The target was an HPt domain-containing protein from Roseburia.

Target sequence: MPYCGSEEALKQIIQIFYNTIDSKSKKIEQCLKEQLIKDYTIEVHALKSSALLIGAPGLSEAAKELEMYGNAQNLAALEEKTGPMLAMYRSLKSLLRPYVEDNESSKKEVSSDDWITVLEQMHQCVEQFDMDGVDHAMETMDTFQTPDKLKDLMEQLRVCVADVEMEEIMKLTDTMVNLLQ

Starting minibinder sequence: SDEELKELVEDIKDLAHELETPEQADELIEMLDDLVERAKDLENIELFLEIFQFLEYADMRDYRKAQEIKNQ

Here is the predicted structure of the unmutated complex.
Amino acid sequence: MPYCGSEEALKQIIQIFYNTIDSKSKKIEQCLKEQLIKDYTIEVHALKSSALLIGAPGLSEAAKELEMYGNAQNLAALEEKTGPMLAMYRSLKSLLRPYVEDNESSKKEVSSDDWITVLEQMHQCVEQFDMDGVDHAMETMDTFQTPDKLKDLMEQLRVCVADVEMEEIMKLTDTMVNLLQ
Amino acid sequence: SDEELKELVEDIKDLAHELETPEQADELIEMLDDLVERAKDLENIELFLEIFQFLEYADMRDYRKAQEIKNQ
């Protein structure tokens, strides 16, 4: 079995960035729509960093500008400039697509019971303030093929875990369990 | 060096755990920016992946905490 750590690591980095473009874009749009400027600013701060690391300095500069306007609470500038920045971000999907695998086909298909088990583990970890356990549960679910009915909720859950929105994590896991029952 | 970057990651984790003051919050934000700047040129791709994954969660989590302290 051949091992190529550096090629595999590069594929993982590109794959992680590619797979979160839609969910992070939607989160940024939602924060702006709800005028949650602090949350918006945290999102574009993170985008500034990941764009710089993946070698997209134009996107990183656009995100940095929006972070500046978010820190200044300049809603008008955010409303004017978010669309063009997100267009640039989403265009990277097309540029990166030749370099990514269809991740869904490579993930394991699991039963509703297996999903429920991990979702309840995550819920329990939040109740115990065990964020390492929450992160491990998230990593486990990332190895599963996501049923269509859970895809939007899974994207929301990923963002809430990253943002440490503990009450929302519990609401989302409960909702997902109910859908699987 | 690789060891220095690993040490910076651990220092960020330690400071984030102890974060109480605006001065510490400013220091944490500077350390996160430094980590990004040093990691972008890192040739060790396995360490780069480790740092990239750390930043996917901790940059937002620790950055949010730092911003909350500065706004108190």

The structures and binding effects described here, however plausible, were computed rather than measured.

## Design 1: D33N

Asp33, in helix 2 of the binder, only grazed target His45 and Lys48. Its substitution with asparagine was predicted to improve binding over the starting design. Asn33 formed a hydrogen bond to target Lys48, and binder Val36 gained packing against target Leu52. The neutral amide may have suited the local hydrogen-bonding geometry better than the carboxylate, despite the nearby positive charge. D33N was carried forward, and this design became the parent.

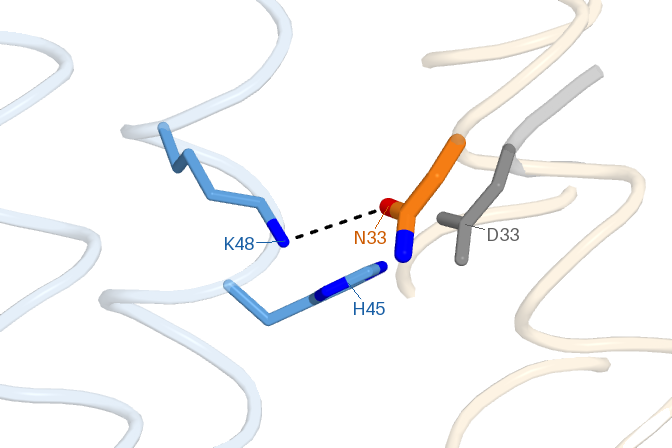
The D33N substitution beside target His45 and Lys48, with the old side chain in gray, the new one in orange and target residues in blue. Throughout, dashed lines are the polar contacts of just the one model drawn; a bond that most other predictions lack is treated as absent in the text.

## Design 2: I45L

Binder Ile45, in helix 3, rested against target Ser6, Ala9, Leu10 and Ile13. With leucine in its place, the design scored below the parent. Leu45 reached only Ser6, and the hydrogen bond from binder Asn33 to target Lys48 was lost. Because the two side chains are similar in size and hydrophobicity, shape probably decided the fit against this target helix. Ile45 was retained.

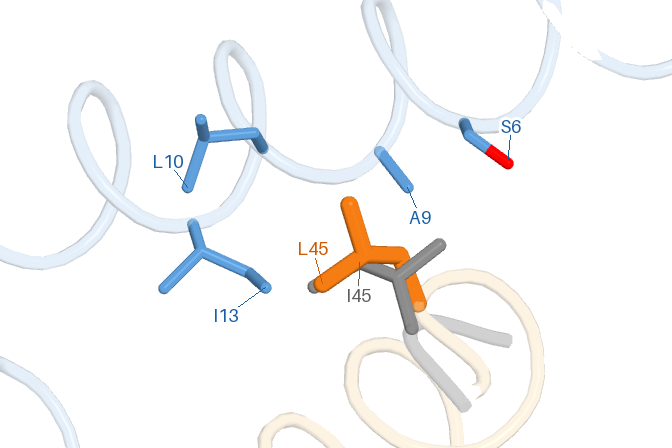
The I45L substitution with target Ser6, Ala9, Leu10 and Ile13.

## Design 3: Y63Q

Glutamine replaced binder Tyr63, a helix 3 residue that lay against target Ile42 and His45 and hydrogen-bonded to target Glu67. Computed binding went down sharply. The variant could not be placed reliably on the target, so its contacts were unknown. Glutamine can form hydrogen bonds but lacks a broad aromatic face, suggesting that the ring's packing was missed. The parent was kept.

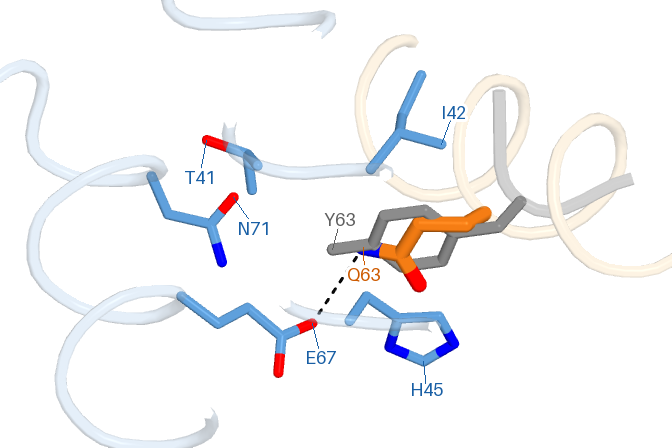
The Y63Q substitution among target Thr41, Ile42, His45, Glu67 and Asn71.

## Design 4: R61N

Arg61, in binder helix 3, contacted target Val164 in the parent. Changing it to asparagine left predicted binding essentially unchanged. Asn61 made no consistent contact with the target. Binder Gln53 gained packing against target Ile16, while binder Asn33 and Val36 lost their respective contacts with target Lys48 and Leu52. Arg61 appeared to contribute little, although gains and losses may have offset each other. R61N was not adopted.

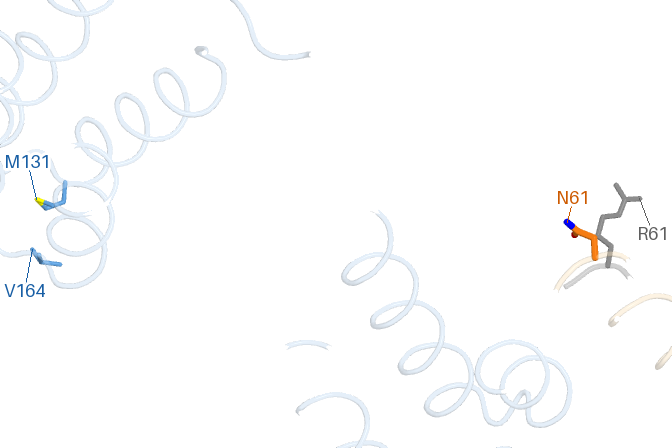
The R61N substitution near target Met131 and Val164.

## Design 5: E56M

Binder Glu56, in helix 3, lay just within reach of target Lys24 and Ser50. Methionine at this position was predicted to weaken binding greatly. Met56 made only glancing contact with target Ile16, Thr20, Lys24 and Ser50, and binder Asn33 lost its hydrogen bond. A likely explanation was that a favorable negative charge near Lys24 had been removed without any close hydrophobic packing in return. Glu56 stayed.

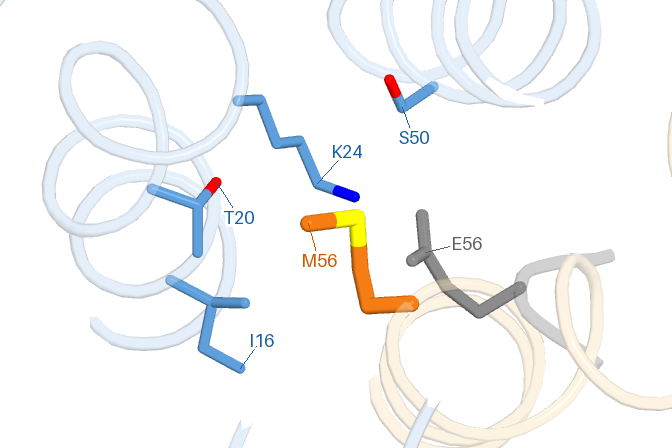
The E56M substitution with target Ile16, Thr20, Lys24 and Ser50.

## Design 6: R64Y

Binder Arg64, in helix 3, formed a salt bridge with target Asp39 and leaned against target Ile42. The design with tyrosine here scored far below the parent and was set aside. No dependable model of the complex emerged. Tyrosine cannot supply a positive partner for Asp39, and its rigid ring may also have been harder to accommodate than the flexible arginine chain.

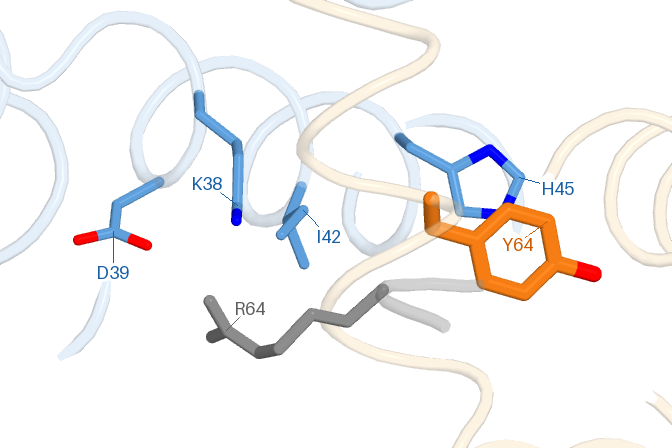
The R64Y variant laid onto the parent's pose, with target Lys38, Asp39, Ile42 and His45.

## Design 7: F48K

Lysine was substituted for binder Phe48, which sat in helix 3 against target Ile13 and Leu53. Computed binding went up substantially. Binder Lys48 preserved both packing contacts and added a hydrogen bond to the backbone of target Leu53, although binder Arg61 lost contact with target Val164. The lysine's methylene chain probably supplied enough nonpolar surface to stand in for the ring, while its amino group provided a donor that phenylalanine lacks. This design, carrying D33N and F48K, became the parent.

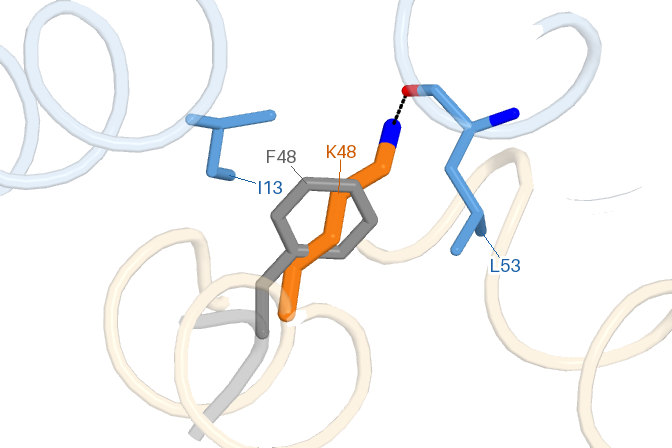
The F48K substitution beside target Ile13 and Leu53.

## Design 8: K48R

Binder Lys48, with its packing against target Ile13 and Leu53 and its bond to the Leu53 backbone, was next changed to arginine. The substitution was predicted to impair binding severely. Arg48 merely brushed both residues and lacked the backbone hydrogen bond. Positive charge alone therefore seemed insufficient, perhaps because the longer side chain and broad guanidinium group could not adopt the lysine's geometry. Lysine was retained.

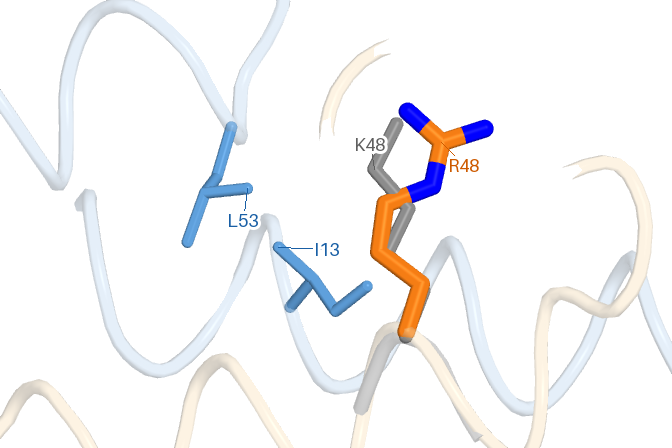
The K48R substitution near target Ile13 and Leu53, with the parent laid onto the new pose.

## Design 9: Q53V

Gln53, in binder helix 3, made marginal contact with target Gln12 and Ile16. Its replacement by valine was predicted to weaken binding. Val53 only skimmed Ile16, and a hydrogen bond between binder Gln67 and target Asn71 disappeared. The sparse contacts at position 53 did not readily explain the result, though the low helix propensity of β-branched valine may have contributed. The parent was unchanged.

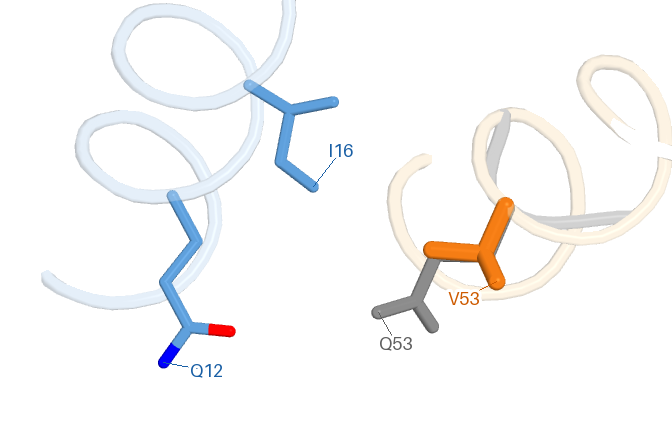
The Q53V substitution with target Gln12 and Ile16.

## Design 10: R64W

Tryptophan took the place of binder Arg64, which still paired with target Asp39 and contacted target Ile42. Computed binding went down by a wide margin. Trp64 kept the Ile42 packing but formed no salt bridge, and binder Asn33 and Gln67 both lost their hydrogen bonds to the target. Together with R64Y, this suggested that aromatic bulk could not compensate for the missing charge pair. Arg64 was kept.

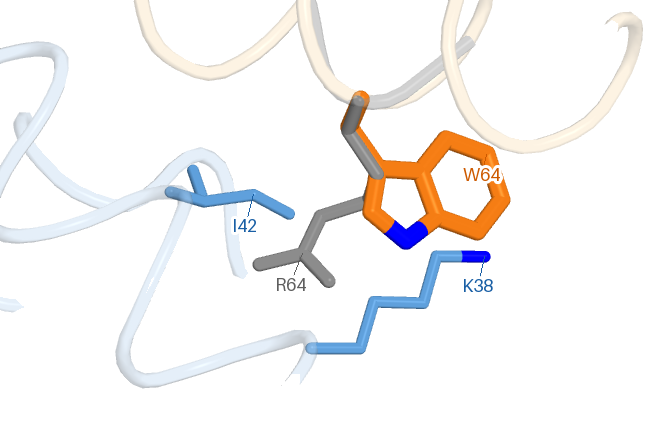
The R64W substitution near target Lys38 and Ile42, with the parent superimposed on the new pose.

## Design 11: A39H

Binder Ala39, in helix 2, lightly touched target Leu53. Histidine here was predicted to impair binding strongly, and the substitution was dropped. The binder's placement became too uncertain for contacts to be assigned. The site may have had room for a methyl group but not for an imidazole ring.

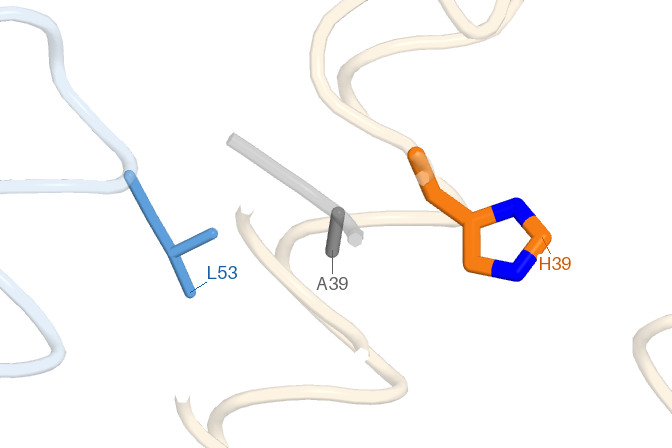
The A39H variant laid onto the parent's pose, beside target Leu53.

## Design 12: Y63T

Binder Tyr63, which engaged target Ile42, His45 and Glu67, was changed to threonine. The resulting design scored far below the parent. Thr63 packed against His45 and hydrogen-bonded to it, but reached neither Ile42 nor Glu67. Binder Glu56 gained packing with target Ile16, whereas binder Asp59 lost contact with target Ala46, and binder Asn33 and Gln67 lost their hydrogen bonds. As with glutamine, a polar side chain seemed a poor replacement for the ring. Tyr63 remained.

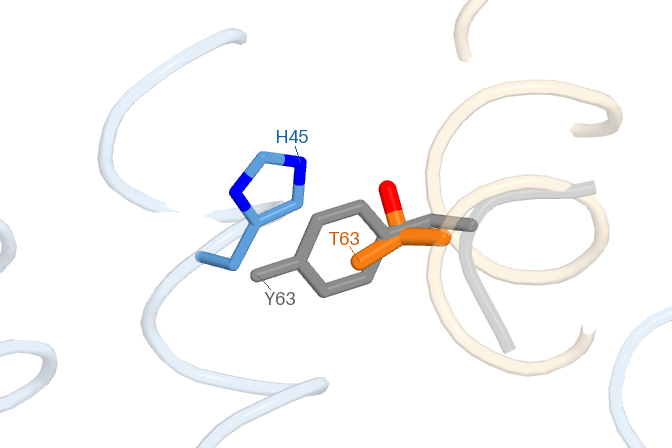
The Y63T substitution beside target His45, with the parent laid onto the new pose.

## Design 13: Y63F

This substitution removed only the hydroxyl of binder Tyr63, the group that bonded to target Glu67 while the ring met target Ile42 and His45. Computed binding stayed about level with the parent's. Phe63 preserved both packing contacts without the hydrogen bond. Taken with the glutamine and threonine variants, this pointed to the aromatic ring as the important feature and to the hydroxyl as dispensable. Y63F was not carried forward.

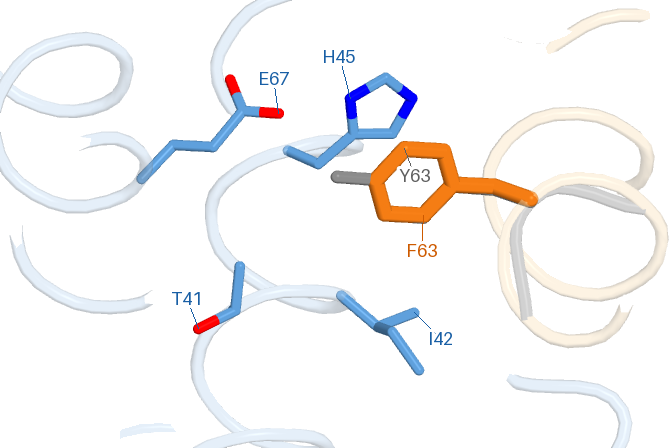
The Y63F substitution among target Thr41, Ile42, His45 and Glu67, with the parent overlaid on the new pose.

## Design 14: D59L

Binder Asp59, in helix 3, hydrogen-bonded to target His45 and Ser49 and sat against target His45 and Ala46. Exchanging it for leucine was predicted to weaken binding. Leu59 retained only the Ala46 contact. Binder Glu56 gained a hydrogen bond to target Ser50, but binder Asn33 and Tyr63 lost theirs, and binder Val36 lost its packing with target Leu53. Leucine branches like aspartate but cannot accept hydrogen bonds through its side chain, which probably made it a poor match for this polar patch. Asp59 was retained.

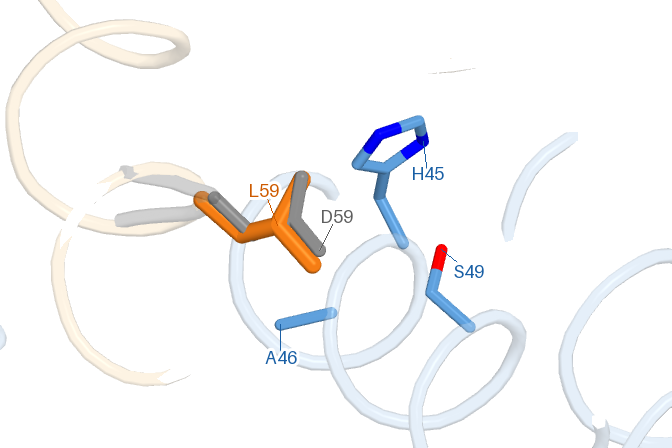
The D59L substitution near target His45, Ala46 and Ser49, with the parent laid onto the new pose.

## Design 15: A39M

Methionine replaced binder Ala39, whose only contact was a slight one with target Leu53. Computed binding went down steeply. Met39 packed against Leu53, and binder Glu56 against target Ile16, but the hydrogen bonds from binder Asn33 and Gln67 vanished, as did the contact between binder Asp59 and target Ala46. Consistent with A39H, added bulk may have shifted the binder at the expense of contacts elsewhere. Ala39 was kept.

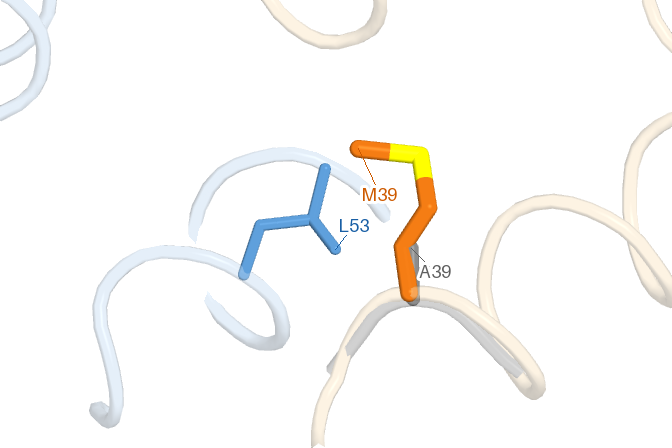
The A39M substitution beside target Leu53.

## Design 16: I45F

Binder Ile45, which contacted target Ser6, Ala9 and Leu10 in the current parent, was changed to phenylalanine. The design scored about the same as the parent and was not adopted. Phe45 lay against Ser6 and Leu10 but no longer against Ala9. Since the earlier leucine variant had kept only Ser6, reaching target Leu10 may have distinguished the tolerated side chains.

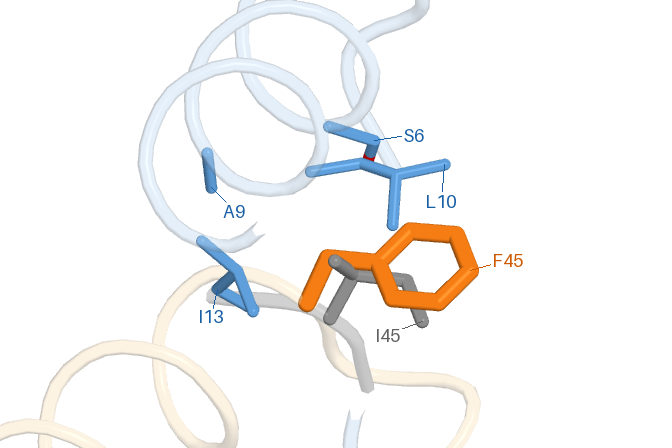
The I45F substitution with target Ser6, Ala9, Leu10 and Ile13.

## Final design and target preferences

Design 7, carrying D33N and F48K, was the best overall. It scored far above the starting design, and its interface was predicted with confidence.

Final minibinder sequence: SDEELKELVEDIKDLAHELETPEQADELIEMLNDLVERAKDLENIELKLEIFQFLEYADMRDYRKAQEIKNQ

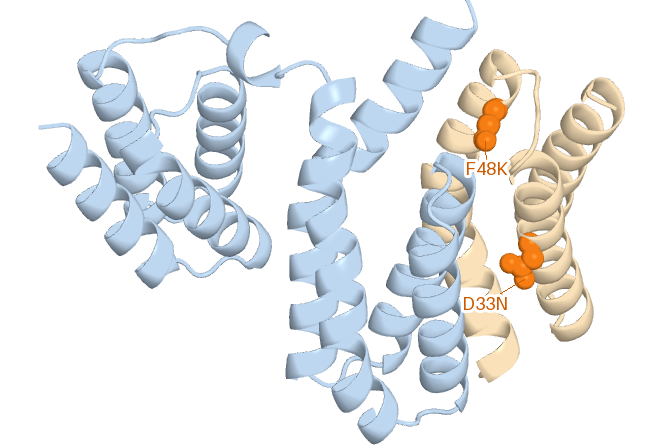
The whole final complex, with the target in pale blue, the binder in pale orange and the side chains that differ from the start as orange spheres.

Binder helix 3 carried most of the modelled interface. Its Ile45, Leu49 and Phe52 covered a largely nonpolar surface that included target Ala9, Leu10, Ile13, Ile16, Phe17 and Leu53, while its Met60 met target Ile42 and Ala46. From helix 2, binder Val36 and Lys40 rested against target Leu52. Of these binder positions only 45 was varied, and isoleucine or phenylalanine was preferred there to leucine.

The predictions favored a binder with asparagine at 33 to hydrogen-bond to target Lys48, and lysine at 48 to combine nonpolar packing with a bond to the backbone of target Leu53. They also favored glutamate at 56 near target Lys24, aspartate at 59 for target His45 and Ser49, an aromatic ring at 63 against target Ile42 and His45, and arginine at 64 opposite target Asp39. Binder position 61 tolerated asparagine. The predictions argued for avoiding bulky residues at binder position 39, arginine at 48, valine at 53, hydrophobic replacements for the acids at 56 and 59, nonaromatic polar residues at 63 and aromatic residues at 64.